Our target is a NIPSNAP domain-containing protein, with this sequence: MSAPVSTRAVEFRSYRLRPGTREDFHQLITATVMPMLRGWPMDVVRHGPSPHDRTSYLLIRAYADLDARQREQDAFYGSDQWREGPRQAVLDLIEEYLSVVIEMDTAVVDALRQE

Our starting binder is a nanobody: EVQLLESGGGEVQPGGSLRLSCAASGFTLSSSWNSWYRQAPGKQREWVSTIFTSGYASYAESVKGRFTISRDNAKNTLYLQMSSLRAEDTAVYYCARLAPGSSVGFGASAADVWGQGTLVTVKP

Residues are numbered sequentially along each chain, not by an antibody scheme. Every structure and binding outcome here comes from a prediction model rather than an experiment.

The site is mostly helical. On one side, target D24 forms hydrogen bonds with binder W33 in CDR1 and with T53 and S54 in CDR2. On the other, target D92 bonds with binder Y56 and S58, also in CDR2. Binder aromatic rings cover the target's hydrophobic L28, A89 and L93, while framework W47 rests against target Q88. In CDR3, the backbone of binder S102 bonds to target T32.

We compare each mutant with the parent sequence, meaning the best design up to that point.

## W33I + G101S

We begin with two mutations. Binder W33 hydrogen bonds to target D24 and lies across D24, Q27 and L28, while G101 in CDR3 only grazes target A31.

Predicted binding is sharply reduced, and the parent sequence stays. The model cannot place this mutant reliably. Isoleucine has neither tryptophan's broad ring nor its hydrogen bond donor, a plausible cause, although G101S may contribute.

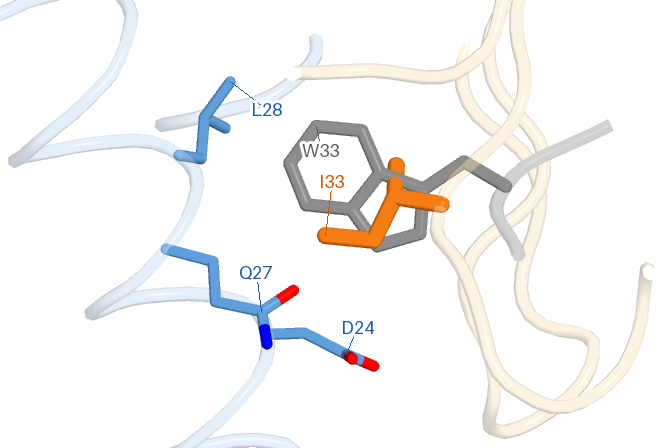
W33I beside target D24, Q27 and L28, with the old side chain gray, the new one orange and target residues blue. Throughout, dashed lines are the polar contacts of just the one model drawn; only those that persist from model to model count as bonds in the text.

## G105R

Binder G105, in CDR3, makes only faint contact with target T32, G85 and P86.

Arginine here is predicted to impair binding, so we leave it behind. It settles against target E84 and G85, but binder T53 loses its backbone hydrogen bond to target D24. Making room for the long side chain may shift the whole binder.

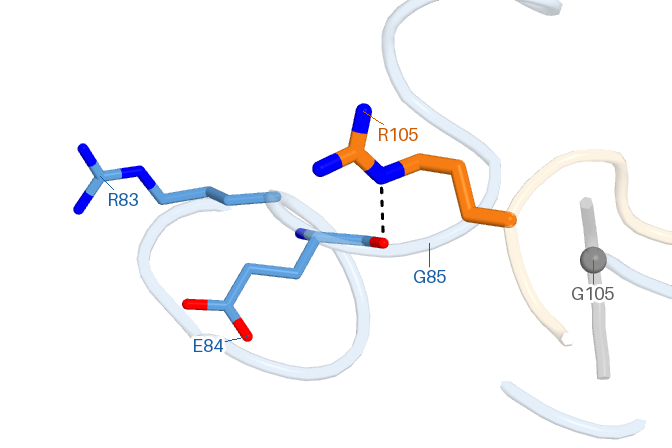
G105R with target R83, E84 and G85, the old binder superimposed on the new pose.

## F52I

Now to CDR2, where the ring of binder F52 lies against target D24 and L93.

Isoleucine is strongly disfavored by the calculation and is dropped. There is no dependable complex to inspect, but the result suggests that being hydrophobic is not enough at this position.

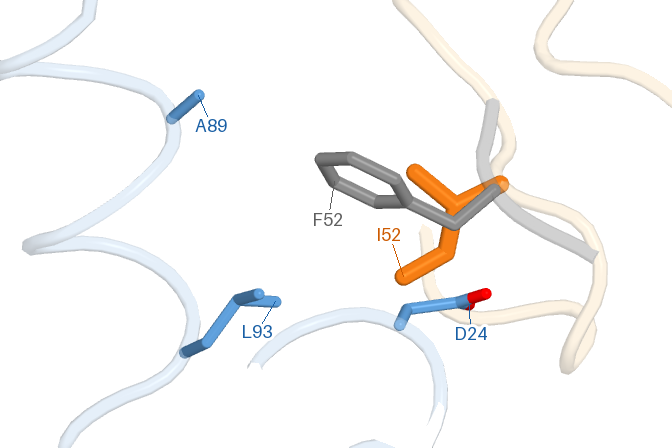
F52I with target D24, A89 and L93.

## F52M

The same ring, covering target D24 and L93, now gives way to a flexible methionine.

Predicted binding is reduced, and F52 stays. Methionine reaches both target residues, yet the backbone bond from binder T53 to target D24 disappears. A rigid ring may help hold the neighboring loop in position.

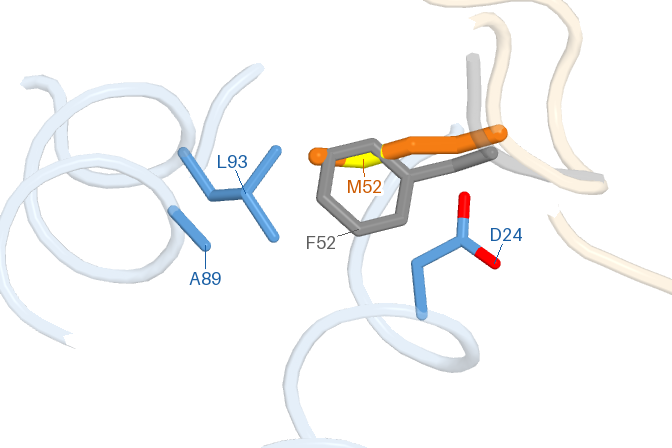
F52M with target D24, A89 and L93.

## T53K + P100L

Binder T53 bonds to target D24 through both backbone and side chain. P100, in CDR3, has no consistent contact with the target.

This pair is predicted to improve binding, and the mutant becomes the parent sequence. K53 keeps the backbone bond to D24 and extends to hydrogen bond with target Q27, which L100 also leans against. Fuller engagement of Q27 is a likely explanation, though we cannot credit either mutation alone.

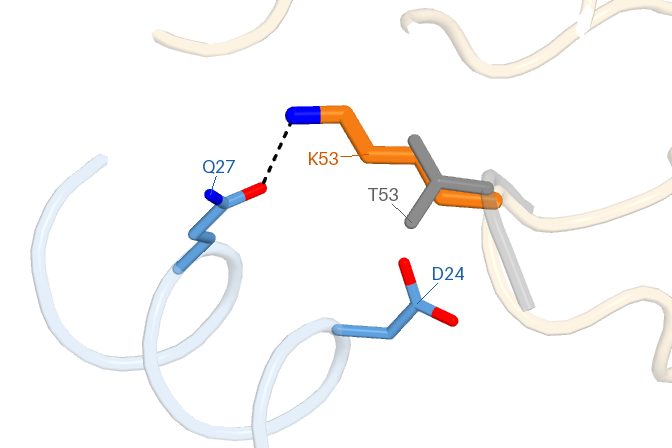
T53K with target D24 and Q27.

## S103R + V104A

These CDR3 neighbors sit at the fringe of the interface. Binder S103 skims target T32, and V104 brushes target T32, G85 and P86.

Predicted binding is essentially unchanged, so we keep the parent sequence. A104 rests on target T32, while R103 just reaches target G85. Elsewhere, binder Y56 loses its packing against target D92, and binder Y59 loses a backbone bond to target Q88. The gains and losses may cancel.

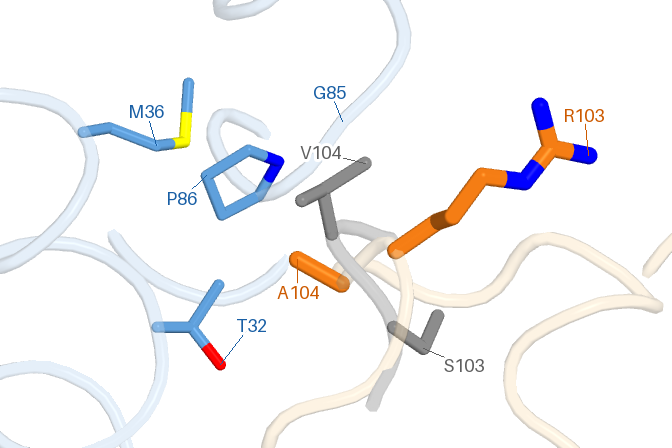
S103R + V104A with target T32, M36, G85 and P86.

## Y56H + S103R

Binder Y56 hydrogen bonds to target R18 and lies against R18, T21 and D92. Binder S103 lightly touches target T32.

The calculation disfavors this mutant, and neither mutation is kept. H56 retains only the contact with target T21, and R103 grazes target P35 and M36. Histidine is probably too short to bridge R18 and D92 as tyrosine does, but its effect is not isolated here.

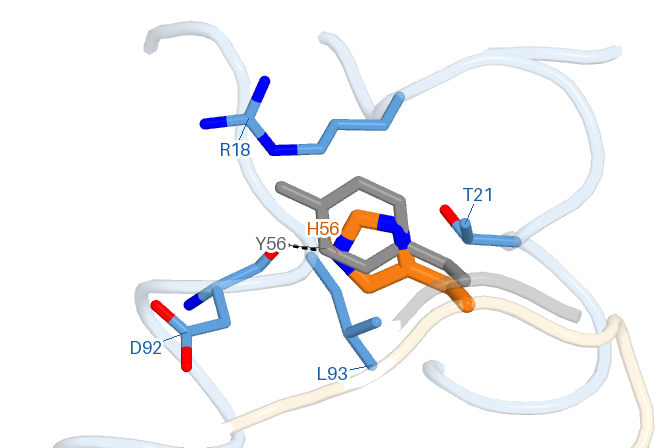
Y56H with target R18, T21, D92 and L93.

## S58V

Binder S58 sits against target D92 and hydrogen bonds to it.

Valine is predicted to impair binding severely, so serine remains. No reliable arrangement of the two proteins emerges. The likely trouble is that valine removes a hydroxyl partner from the charged aspartate and puts nonpolar bulk in its place.

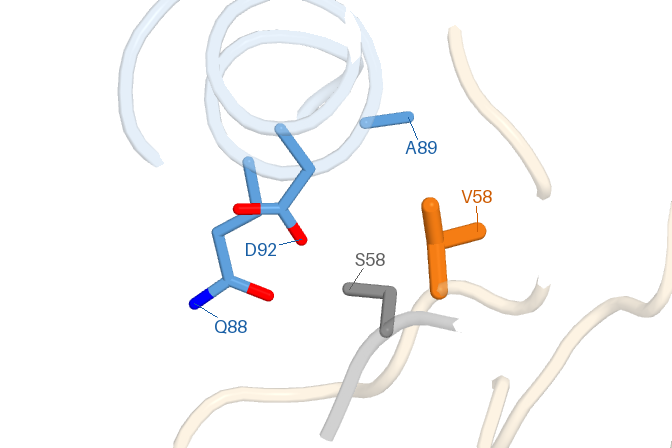
S58V with target Q88, A89 and D92.

## Y56H + F106L

Here two aromatic residues shrink. Binder Y56 bonds to target R18 and contacts T21 and D92, while F106, in CDR3, covers target A89.

Predicted binding is reduced, and the parent sequence stands. H56 meets target T21 and L93 and bonds to the backbone of D92, but loses R18. L106 only skims target L28 and A89.

The surrounding interface rearranges too. Among its gains is a salt bridge from binder K64 to target D92, but binder K53 and Y59 lose their backbone bonds to target D24 and Q88, respectively. Apparently the new contacts do not repay the losses, and either mutation could be responsible.

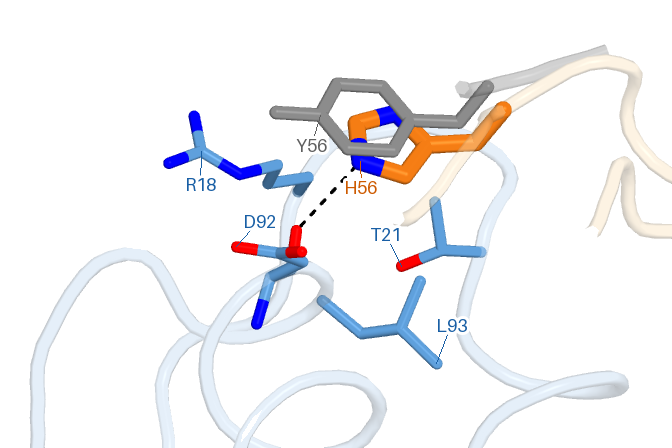
Y56H among target R18, T21, D92 and L93.

## S58V + S103R

Two binder serines change together: S58, which hydrogen bonds to target D92, and S103, which brushes target T32.

The combination is heavily disfavored by the calculation and is set aside. Again the model finds no convincing placement. Since S58V alone does the same, valine is the probable cause, and arginine does not rescue it.

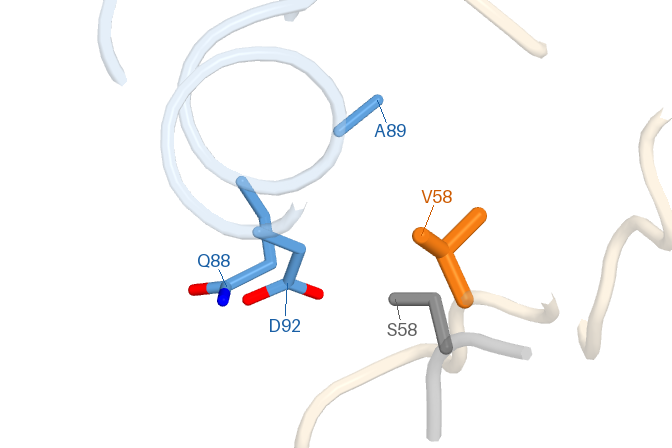
S58V beside target Q88, A89 and D92.

## L100I + V104A

Back in CDR3, binder L100 rests against target Q27, and V104 makes glancing contact with target T32, G85 and P86.

Predicted binding is improved, and both mutations enter the parent sequence. I100 still lies against Q27, while A104 lightly touches target E84 and G85. Such modest contact changes do not explain the gain; the loop may simply sit more comfortably.

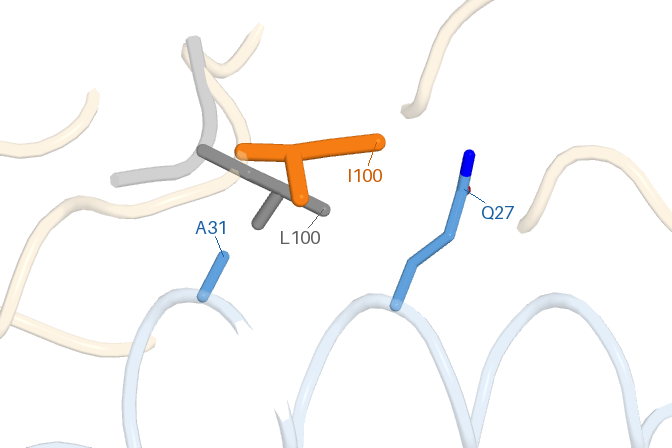
L100I with target Q27 and A31.

## F52P + S58T

Binder F52 covers target D24 and L93, and binder S58 offers its hydroxyl to target D92.

Together these mutations are predicted to impair binding greatly, and we keep neither. The model gives no trustworthy complex. Proline removes the aromatic ring and could distort CDR2, while threonine keeps a hydroxyl but adds a methyl group that might crowd D92. We cannot separate the two effects.

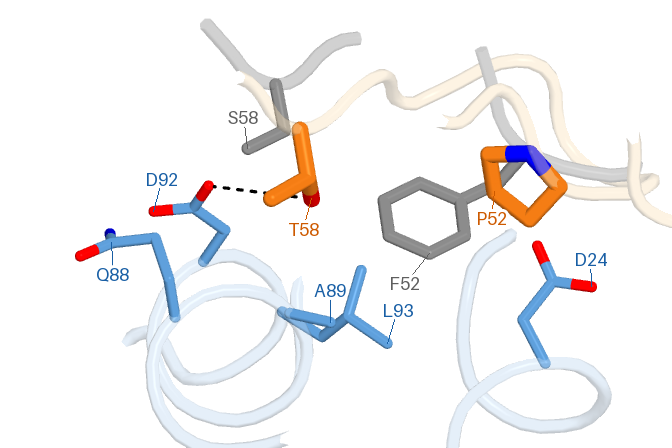
F52P + S58T with target D24, Q88, A89, D92 and L93.

## S103R

Now we see S103R alone, in a parent sequence carrying I100 and A104. The serine makes only slight contact with target T32, G85 and P86.

The mutation is favored by the calculation and is carried forward. R103 lies against target M36, where its long aliphatic stem probably suits the nonpolar methionine.

Context seems to matter, because the earlier R103 mutants show no firm contact with M36. In fact, the S103R + V104A mutant differs from this one only in having L100, which suggests that I100 helps the loop present the arginine.

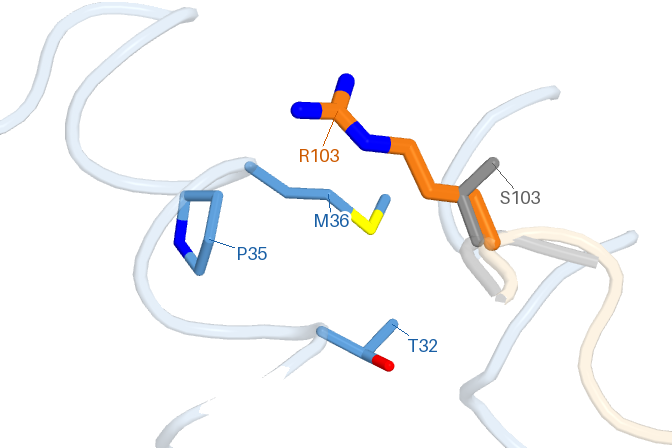
S103R with target T32, P35 and M36.

## Y56F + S58E

Binder Y56 hydrogen bonds to target R18 and the backbone of D92, and also contacts T21 and L93. Binder S58 bonds to D92 as well.

Predicted binding falls steeply, leaving the parent sequence in place. With no credible complex, we can only reason from chemistry. Phenylalanine lacks tyrosine's hydroxyl, and glutamate brings a negative charge next to the negative D92. Either could be costly.

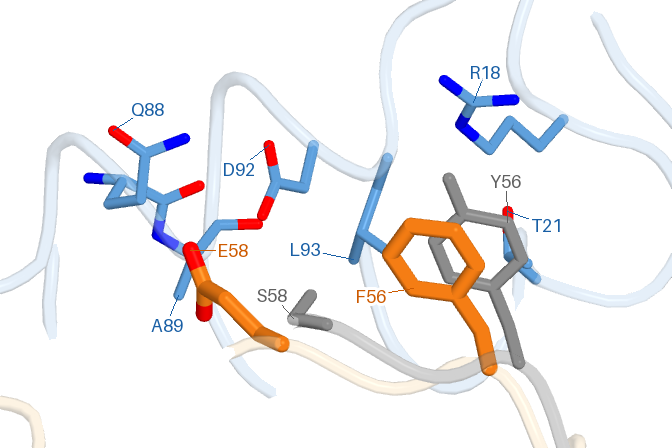
Y56F + S58E with target R18, T21, Q88, A89, D92 and L93.

## Y56W

This time only binder Y56 changes. Its ring spans target R18, T21, D92 and L93, with hydrogen bonds to R18 and the D92 backbone.

The calculation strongly disfavors tryptophan, so tyrosine stays. W56 still contacts R18 and T21 and bonds to the D92 backbone, but it loses the hydrogen bond to R18 and the packing against D92 and L93. This spot appears to suit tyrosine's particular size and hydroxyl.

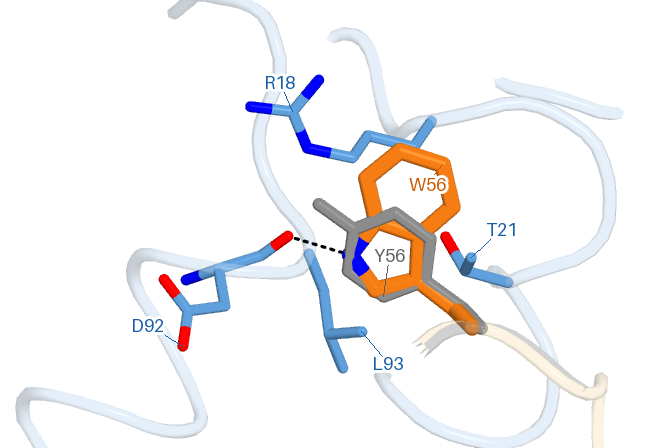
Y56W with target R18, T21, D92 and L93.

## W33F + R103G

Binder W33 bonds to target D24 and covers D24, Q27 and L28, while binder R103 rests on target M36.

Predicted binding is greatly reduced, and both mutations are discarded. F33 covers the same residues but cannot donate the hydrogen bond. G103 merely brushes target A31, T32, P35 and M36. Binder S102 also loses its backbone bond to target T32, and binder F106 its contact with target Q88. A missing bond to D24 and a looser CDR3 could both contribute.

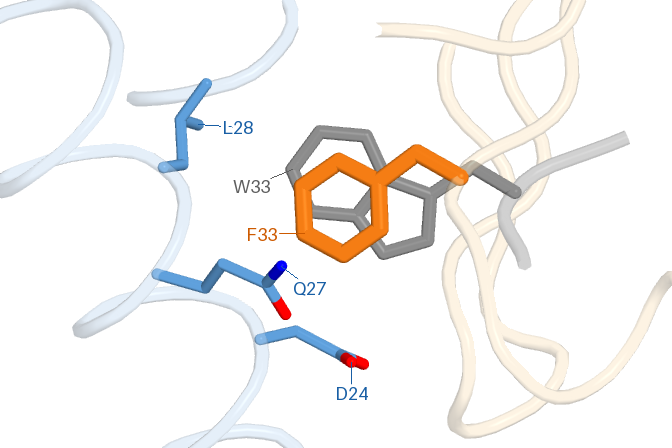
W33F with target D24, Q27 and L28.

## F52V + K53R

Binder F52 now contacts target D24, A89 and L93. Its neighbor K53 bonds to target Q27 and, through its backbone, to D24.

This mutant is predicted to impair binding and is not adopted. R53 keeps those bonds, adds a salt bridge with D24 and touches target E23. But V52 reaches only D24, binder S54 loses its hydrogen bonds to D24, and binder Y56 slips off target L93. The lost hydrophobic cover and S54 bonds probably outweigh the salt bridge, though K53R is never tested alone.

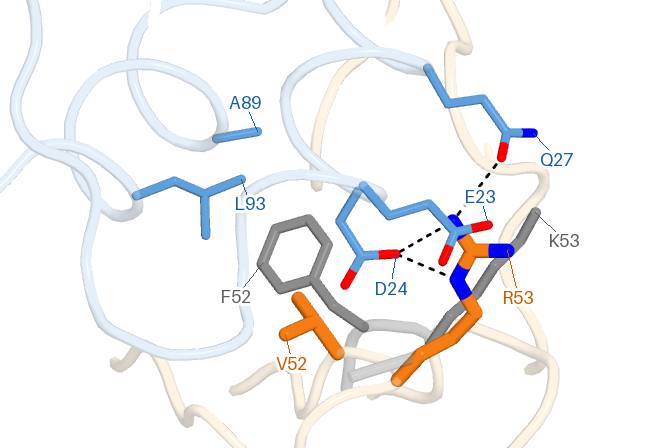
F52V + K53R with target E23, D24, Q27, A89 and L93.

## What the predictions favor

The best design overall carries T53K + P100I + S103R + V104A. Its predicted binding is greatly improved over the start, and its interface is modelled with confidence.

Here is its sequence: EVQLLESGGGEVQPGGSLRLSCAASGFTLSSSWNSWYRQAPGKQREWVSTIFKSGYASYAESVKGRFTISRDNAKNTLYLQMSSLRAEDTAVYYCARLAIGSRAGFGASAADVWGQGTLVTVKP

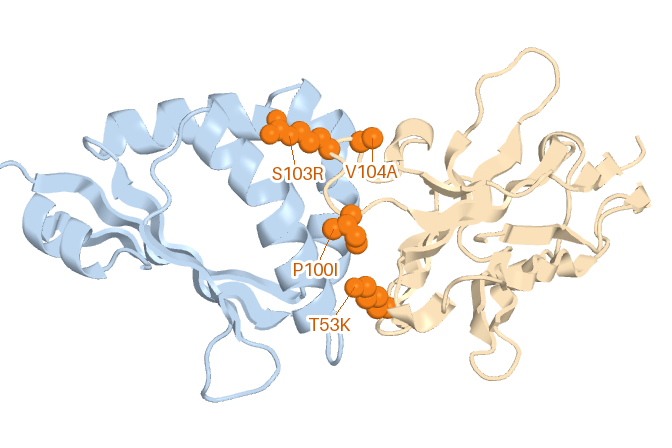
The whole final complex, with the target pale blue, the binder pale orange and side chains that differ from the start as orange spheres.

So what does this target want? The predictions favor a binder that supplies hydrogen bonds to target D24 and D92 and lays aromatic rings around them. On the binder, that means tryptophan at 33 to bond with D24, phenylalanine at 52 to cover target A89 and L93, tyrosine at 56 to bridge target R18 and D92, and small hydroxyl-bearing serines at 54 and 58. Binder W47, F106 and the S102 backbone complete this core.

The predicted gains come at the edges: binder K53 and I100 facing target Q27, with a small A104 alongside, and in that setting a long R103 reaching target M36.

The predictions argue against replacing the core aromatics, even with other rings, against valine or a negative charge at binder position 58, and against arginine at 105. In these models, a new contact does not pay when it comes at the expense of the hydrogen bonds to target D24.